Interviewer: An arginine on a helix of our target, a transcriptional regulator, faces acidic loops of an antibody Fv.

The target is: MTAREVDELFAALADPTRRRVVQLLGEQPRRAGELARAAGVSAPVVSRHLRILLAAGVVTDERVAGDARLRVFRLRHESLVALQAWLDQVQAQWTEQLGAFKRHVEAGAARRGEPAASRAADEGEERP

The starting Fv is: VH: QVQLQQSGPRLVRPSQTLSLTCAISGDSITSESALWSWIRQSPSRGLEWLGRTYYSGKWSNDYAVSVKSRITVNPDTSRNQFTLQLNSVTPEDTALYYCARFPADIDSDDSYYWGQGTLVTVSS VL: QSALTQPASVSGSPGQSITISCTGTSSDPGLPALLTWYQQHPDKAPKVLLYYLDKRPSGVSSRFSGSKSGNTASLTISGLQAEDQADYHCSSDNDDTGYVFGGGTKLTVL

How should we read what follows?

Designer: Every structure and binding effect is computed and would take experiments to confirm. HC and LC mark the antibody's heavy and light chains, each numbered sequentially, and unmarked residues are the target's. Each round is compared with the parent sequence, the best design so far.

Interviewer: Would LC Gly30Phe + LC Asn94Tyr be a gain or a loss? Both old residues graze Arg48, and the glycine also grazes Ile52.

Designer: A predicted gain, so both enter the parent sequence. LC Phe30 lies against Glu8, Ala11, Ala12, Ile52, Ala55 and Ala56, while LC Tyr94 stays peripheral. Covering this largely nonpolar patch may outweigh a lost salt bridge between LC Asp28 and Arg48, though neither substitution is isolated.

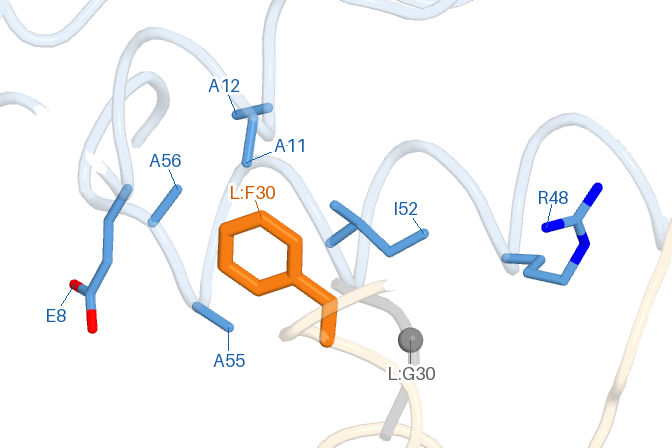
LC Gly30Phe near Ala11, Ala12 and Ile52, with the old side chain gray, the new one orange and target residues blue. Throughout, dashed lines are the polar contacts of just the one model drawn; the discussion ignores those that don't recur across predictions.

Interviewer: Would HC Ser56Asp + LC Phe30Gly + LC Tyr94Thr compromise the hold? Of the old residues, only the phenylalanine makes substantial contact.

Designer: Yes, a weaker hold is predicted. HC Asp56 and LC Thr94 only skim the target, and LC Gly30 uncovers the patch, a plausible cost even though LC Asp28 regains its salt bridge.

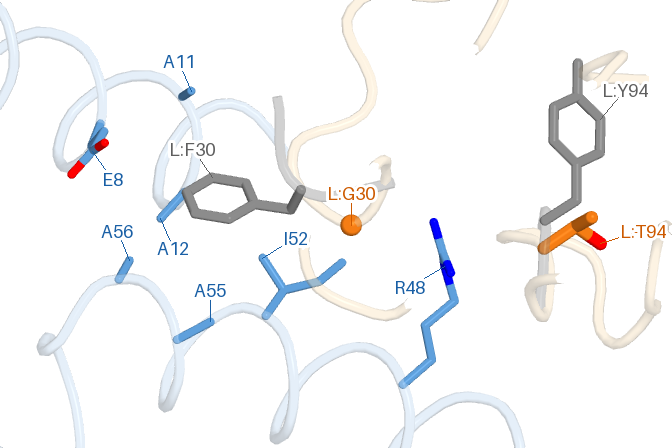
LC Phe30Gly + LC Tyr94Thr, with Ala11, Arg48 and Ile52.

Interviewer: Could HC Arg52Leu + LC Tyr52Lys boost binding? The arginine brushes Pro44, and the tyrosine rests against Arg51.

Designer: No, predicted binding falls sharply, and no reliable pose emerges. Lysine might repel Arg51, but there are no contacts to judge by.

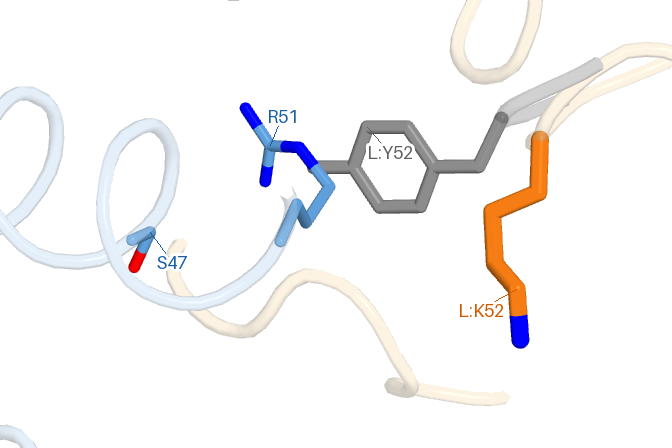
LC Tyr52Lys, with Ser47 and Arg51.

Interviewer: Should HC Ser56Asp alone be avoided? The serine currently has no stable contact.

Designer: Not necessarily; it's computed as neutral and isn't kept. The aspartate just reaches Ser42 and Ala43. That suggests the LC substitutions explain the second round's loss.

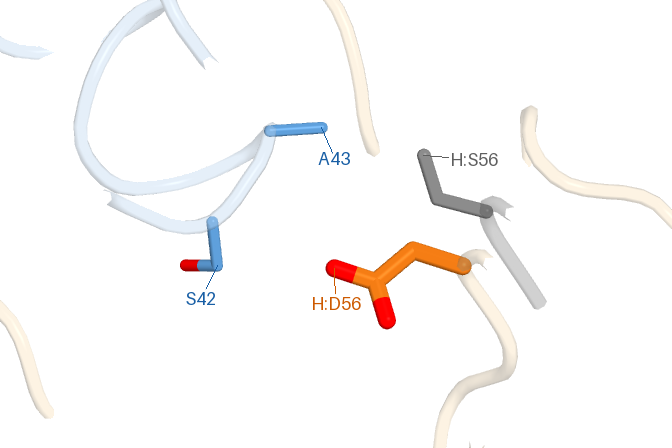
HC Ser56Asp, with Ser42 and Ala43.

Interviewer: HC Leu35 sits against Pro44. Is HC Leu35Val a gain or a loss?

Designer: A modelled gain, and it's carried forward. Valine still meets Pro44, and HC Ser56 now hydrogen-bonds to the backbone of Ala43. The shorter side chain may let the neighbouring loop settle closer.

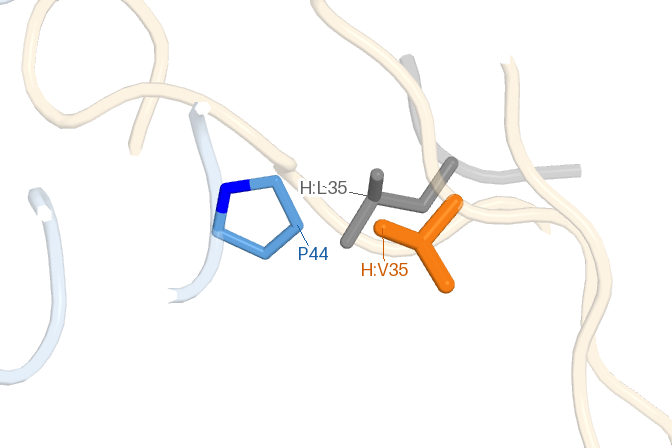
HC Leu35Val beside Pro44.

Interviewer: Would HC Asp107Asn + HC Asp109Arg loosen the grip? The first aspartate pairs with Arg31 and bonds to Arg71's backbone; the second pairs with Arg51 and Arg71.

Designer: Yes, it's expected to loosen. HC Asn107 only grazes Arg69 and Arg71, and HC Arg109 finds no steady partner. This arginine-rich surface probably prefers an acidic loop.

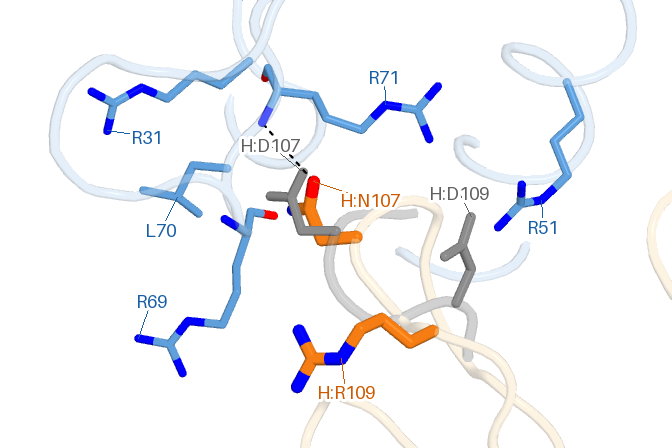
HC Asp107Asn + HC Asp109Arg, with Arg31, Arg51 and Arg71.

Interviewer: Could HC Thr30Ser + LC Ala33Val + LC Gly98Ser raise affinity? Only the alanine reaches the target, faintly, at Ala55.

Designer: Yes, predicted affinity rises, and all three join the parent sequence. LC Val33 now presses on Ala55, while neither serine makes stable contact. The added packing may help, but indirect effects of the serines remain possible.

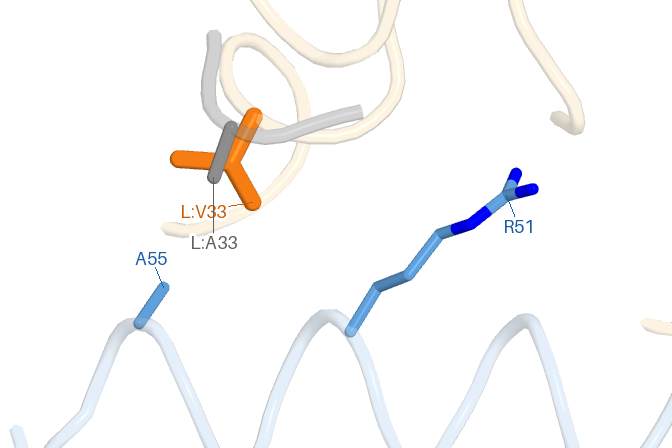
LC Ala33Val, with Arg51 and Ala55.

Interviewer: Should LC Leu34Asn + LC Asp96Asn be avoided? The leucine lies across Arg48, Arg51 and Ile52. The aspartate touches Val45, pairs with Arg48 and hydrogen-bonds to His49.

Designer: Yes, computed binding drops steeply. LC Asn34 keeps only Arg51, adding a hydrogen bond, and LC Asn96 trades its salt bridge for a hydrogen bond. Lost charge, a polar group in a nonpolar spot, or both could be responsible.

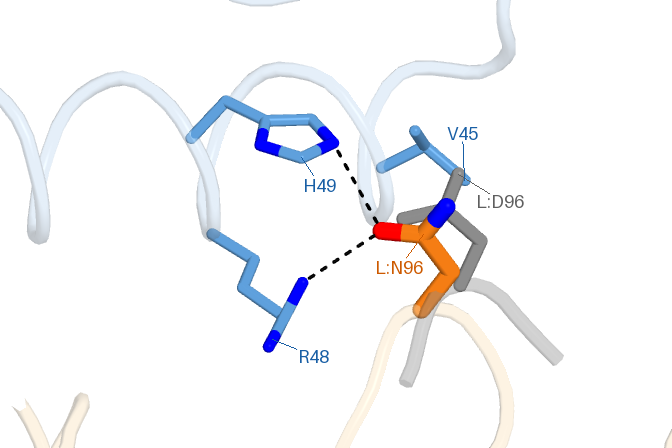
LC Asp96Asn, with Val45, Arg48 and His49.

Interviewer: HC Phe102 has no lasting target contact. Is HC Phe102Met a gain or a loss?

Designer: Neither, by prediction, so the parent sequence stands. Methionine doesn't engage the target either.

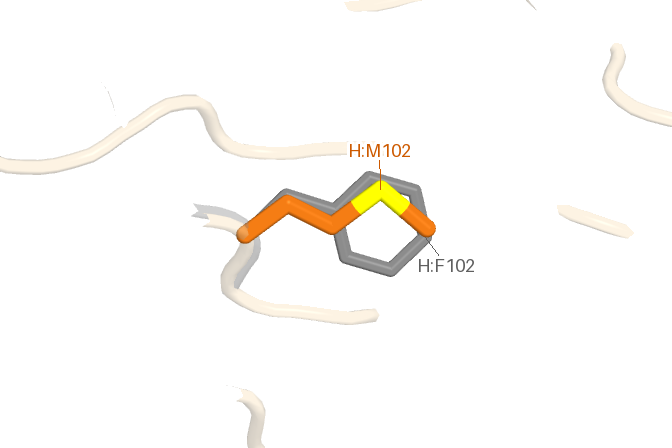
HC Phe102Met, with no target residue close enough to draw.

Interviewer: Would LC Leu35Val, also off the interface, compromise the hold?

Designer: Unlikely; the modelled hold is unchanged, and leucine stays. Valine makes no steady contact, and new packing of HC Asp107 on Leu70 and LC Pro29 on Glu8 brings no evident benefit.

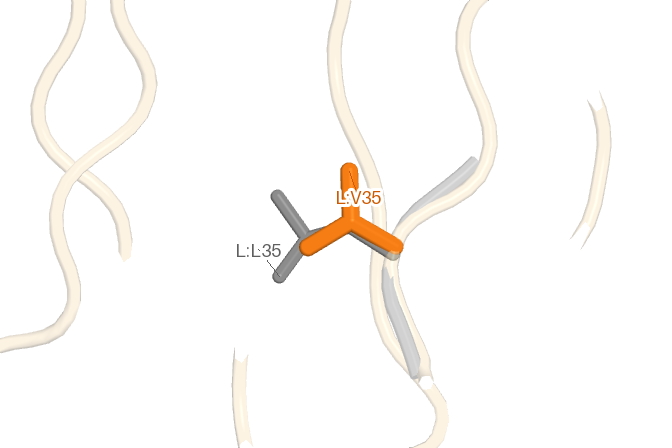
LC Leu35Val, with no target residue close enough to draw.

Interviewer: Could LC Phe30Trp + LC Leu34Phe boost binding? The old residues cover the patch around Ala11 and the stretch from Arg48 to Ile52, respectively.

Designer: No, predicted binding declines. LC Trp30 swaps Glu8 for Ala55, LC Phe34 keeps leucine's partners, and LC Asp93 loses its packing against Arg48. The larger rings may crowd the site.

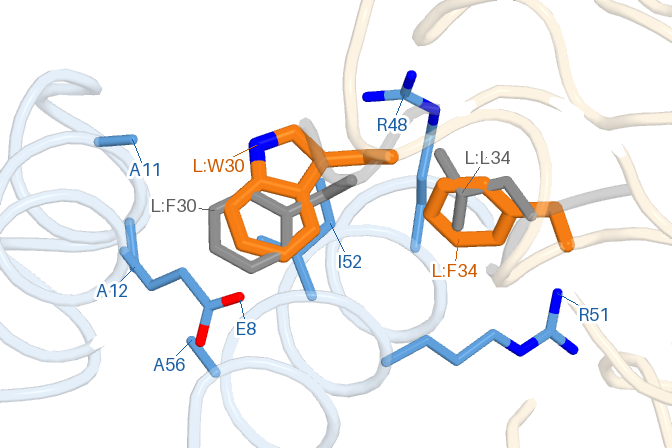
LC Phe30Trp + LC Leu34Phe, with Ala11, Arg48, Arg51 and Ile52.

Interviewer: Should LC Phe30Gly + LC Leu34Lys + LC Asp96Lys be avoided? It replaces those same packing residues and the aspartate paired with Arg48.

Designer: Yes, expected binding is far worse, with no trustworthy pose. Plausibly, it bares the nonpolar patch while pushing positive charges toward arginines.

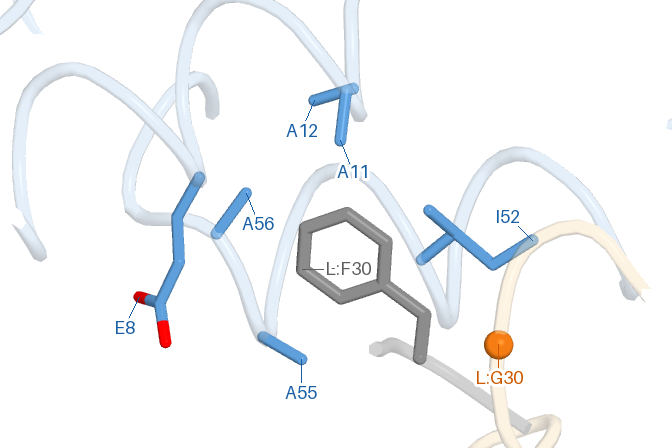
LC Phe30Gly laid onto the parent sequence's pose, with Ala11, Ala12 and Ile52.

Interviewer: Is HC Asp105Phe + LC Tyr52Asn + LC Asp95Gly a gain or a loss? HC Asp105 skims Ser47 and Arg51, LC Tyr52 leans on Arg51, and LC Asp95 brushes Arg48.

Designer: A large predicted loss. HC Phe105 reaches Ala32, Gly33, Ala43, Val46 and Ser47, and LC Asn52 still meets Arg51. But HC Val35 leaves Pro44, and HC Tyr54 and HC Ser56 lose contacts with Ser42. The new ring may displace those loops, though the other substitutions could also matter.

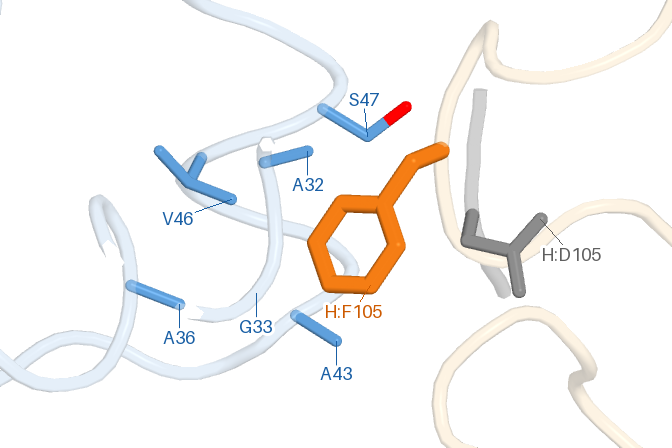
HC Asp105Phe, with Ala32, Ala43, Val46 and Ser47.

Interviewer: Would LC Leu34Phe + LC Tyr94Pro + LC Asp95Asn weaken the hold? All three old residues meet Arg48, the tyrosine through its backbone.

Designer: Yes, the computed hold weakens, although LC Pro94 and LC Asn95 both make backbone hydrogen bonds to Arg48. LC Asp93 again loses its packing there, which casts suspicion on the recurring LC Phe34.

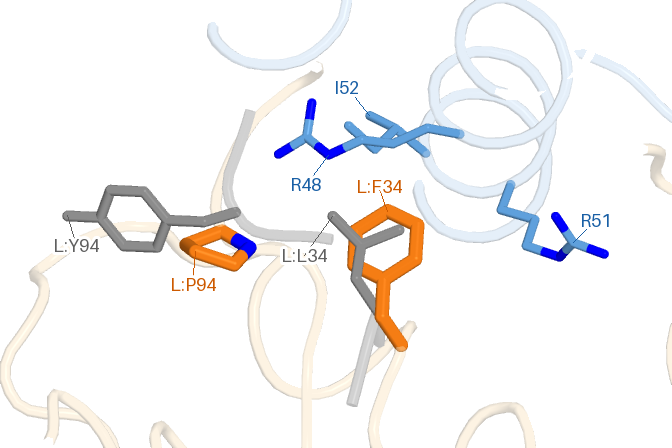
LC Leu34Phe + LC Tyr94Pro, with Arg48, Arg51 and Ile52.

Interviewer: Could LC Leu34Val boost binding where leucine spans Arg48, Arg51 and Ile52?

Designer: No, predicted binding stays level, and leucine remains. Valine hardly reaches those residues, while LC Val33 picks up Arg51. Leucine's full reach seems dispensable, so earlier losses may instead reflect bulk, polarity or the accompanying substitutions.

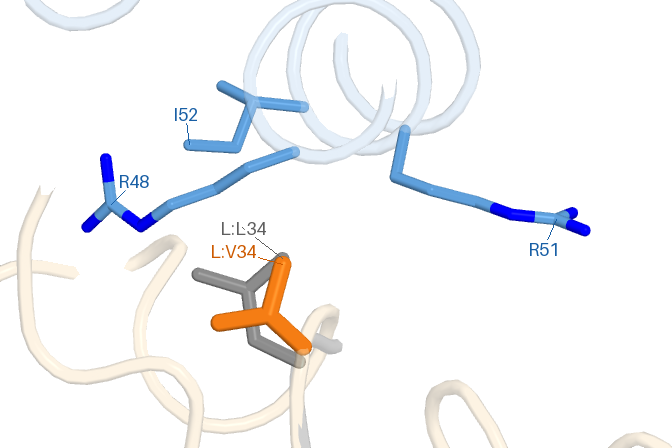
LC Leu34Val, with Arg48, Arg51 and Ile52.

Interviewer: LC Val33 rests on Ala55. Should LC Val33Asp be avoided?

Designer: Not necessarily; it's modelled as neutral and isn't adopted. Aspartate also rests on Ala55, suggesting this position needn't be nonpolar.

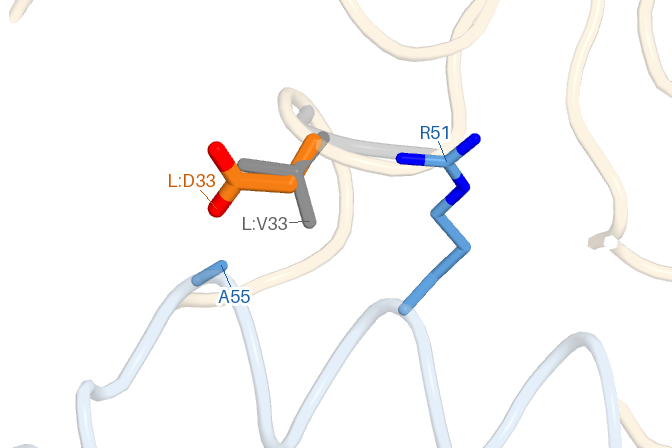
LC Val33Asp, with Arg51 and Ala55.

Interviewer: Which design comes out best?

Designer: The one carrying HC Thr30Ser + HC Leu35Val + LC Gly30Phe + LC Ala33Val + LC Asn94Tyr + LC Gly98Ser. It's predicted to bind far better than the start, with a confidently modelled interface.

Its sequence is: VH: QVQLQQSGPRLVRPSQTLSLTCAISGDSISSESAVWSWIRQSPSRGLEWLGRTYYSGKWSNDYAVSVKSRITVNPDTSRNQFTLQLNSVTPEDTALYYCARFPADIDSDDSYYWGQGTLVTVSS VL: QSALTQPASVSGSPGQSITISCTGTSSDPFLPVLLTWYQQHPDKAPKVLLYYLDKRPSGVSSRFSGSKSGNTASLTISGLQAEDQADYHCSSDYDDTSYVFGGGTKLTVL

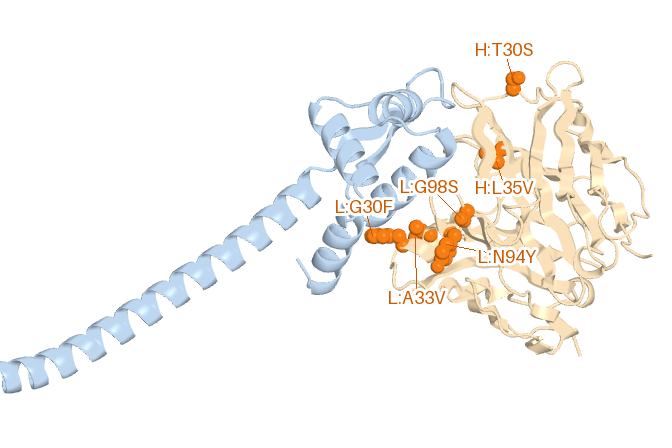
The final complex, with the target pale blue, the binder pale orange and side chains that differ from the start as orange spheres.

Interviewer: What does this target want from a binder?

Designer: The predictions favor phenylalanine at LC 30 over the patch around Ala11 and Ile52, a modest aliphatic residue at LC 34, and valine at HC 35 against Pro44. They favor aspartates facing Arg48 and Arg51, notably at LC 96 and HC 109, and keeping LC Tyr52 against Arg51. HC Tyr54 on Ser42 and HC Ile106 on Phe73 also carry the interface, but are never varied.

They disfavor removing those acids, adding positive charge near the arginines, or enlarging LC 30 and LC 34. Only HC Leu35Val is isolated as a predicted gain, so most of these preferences rest on combined substitutions.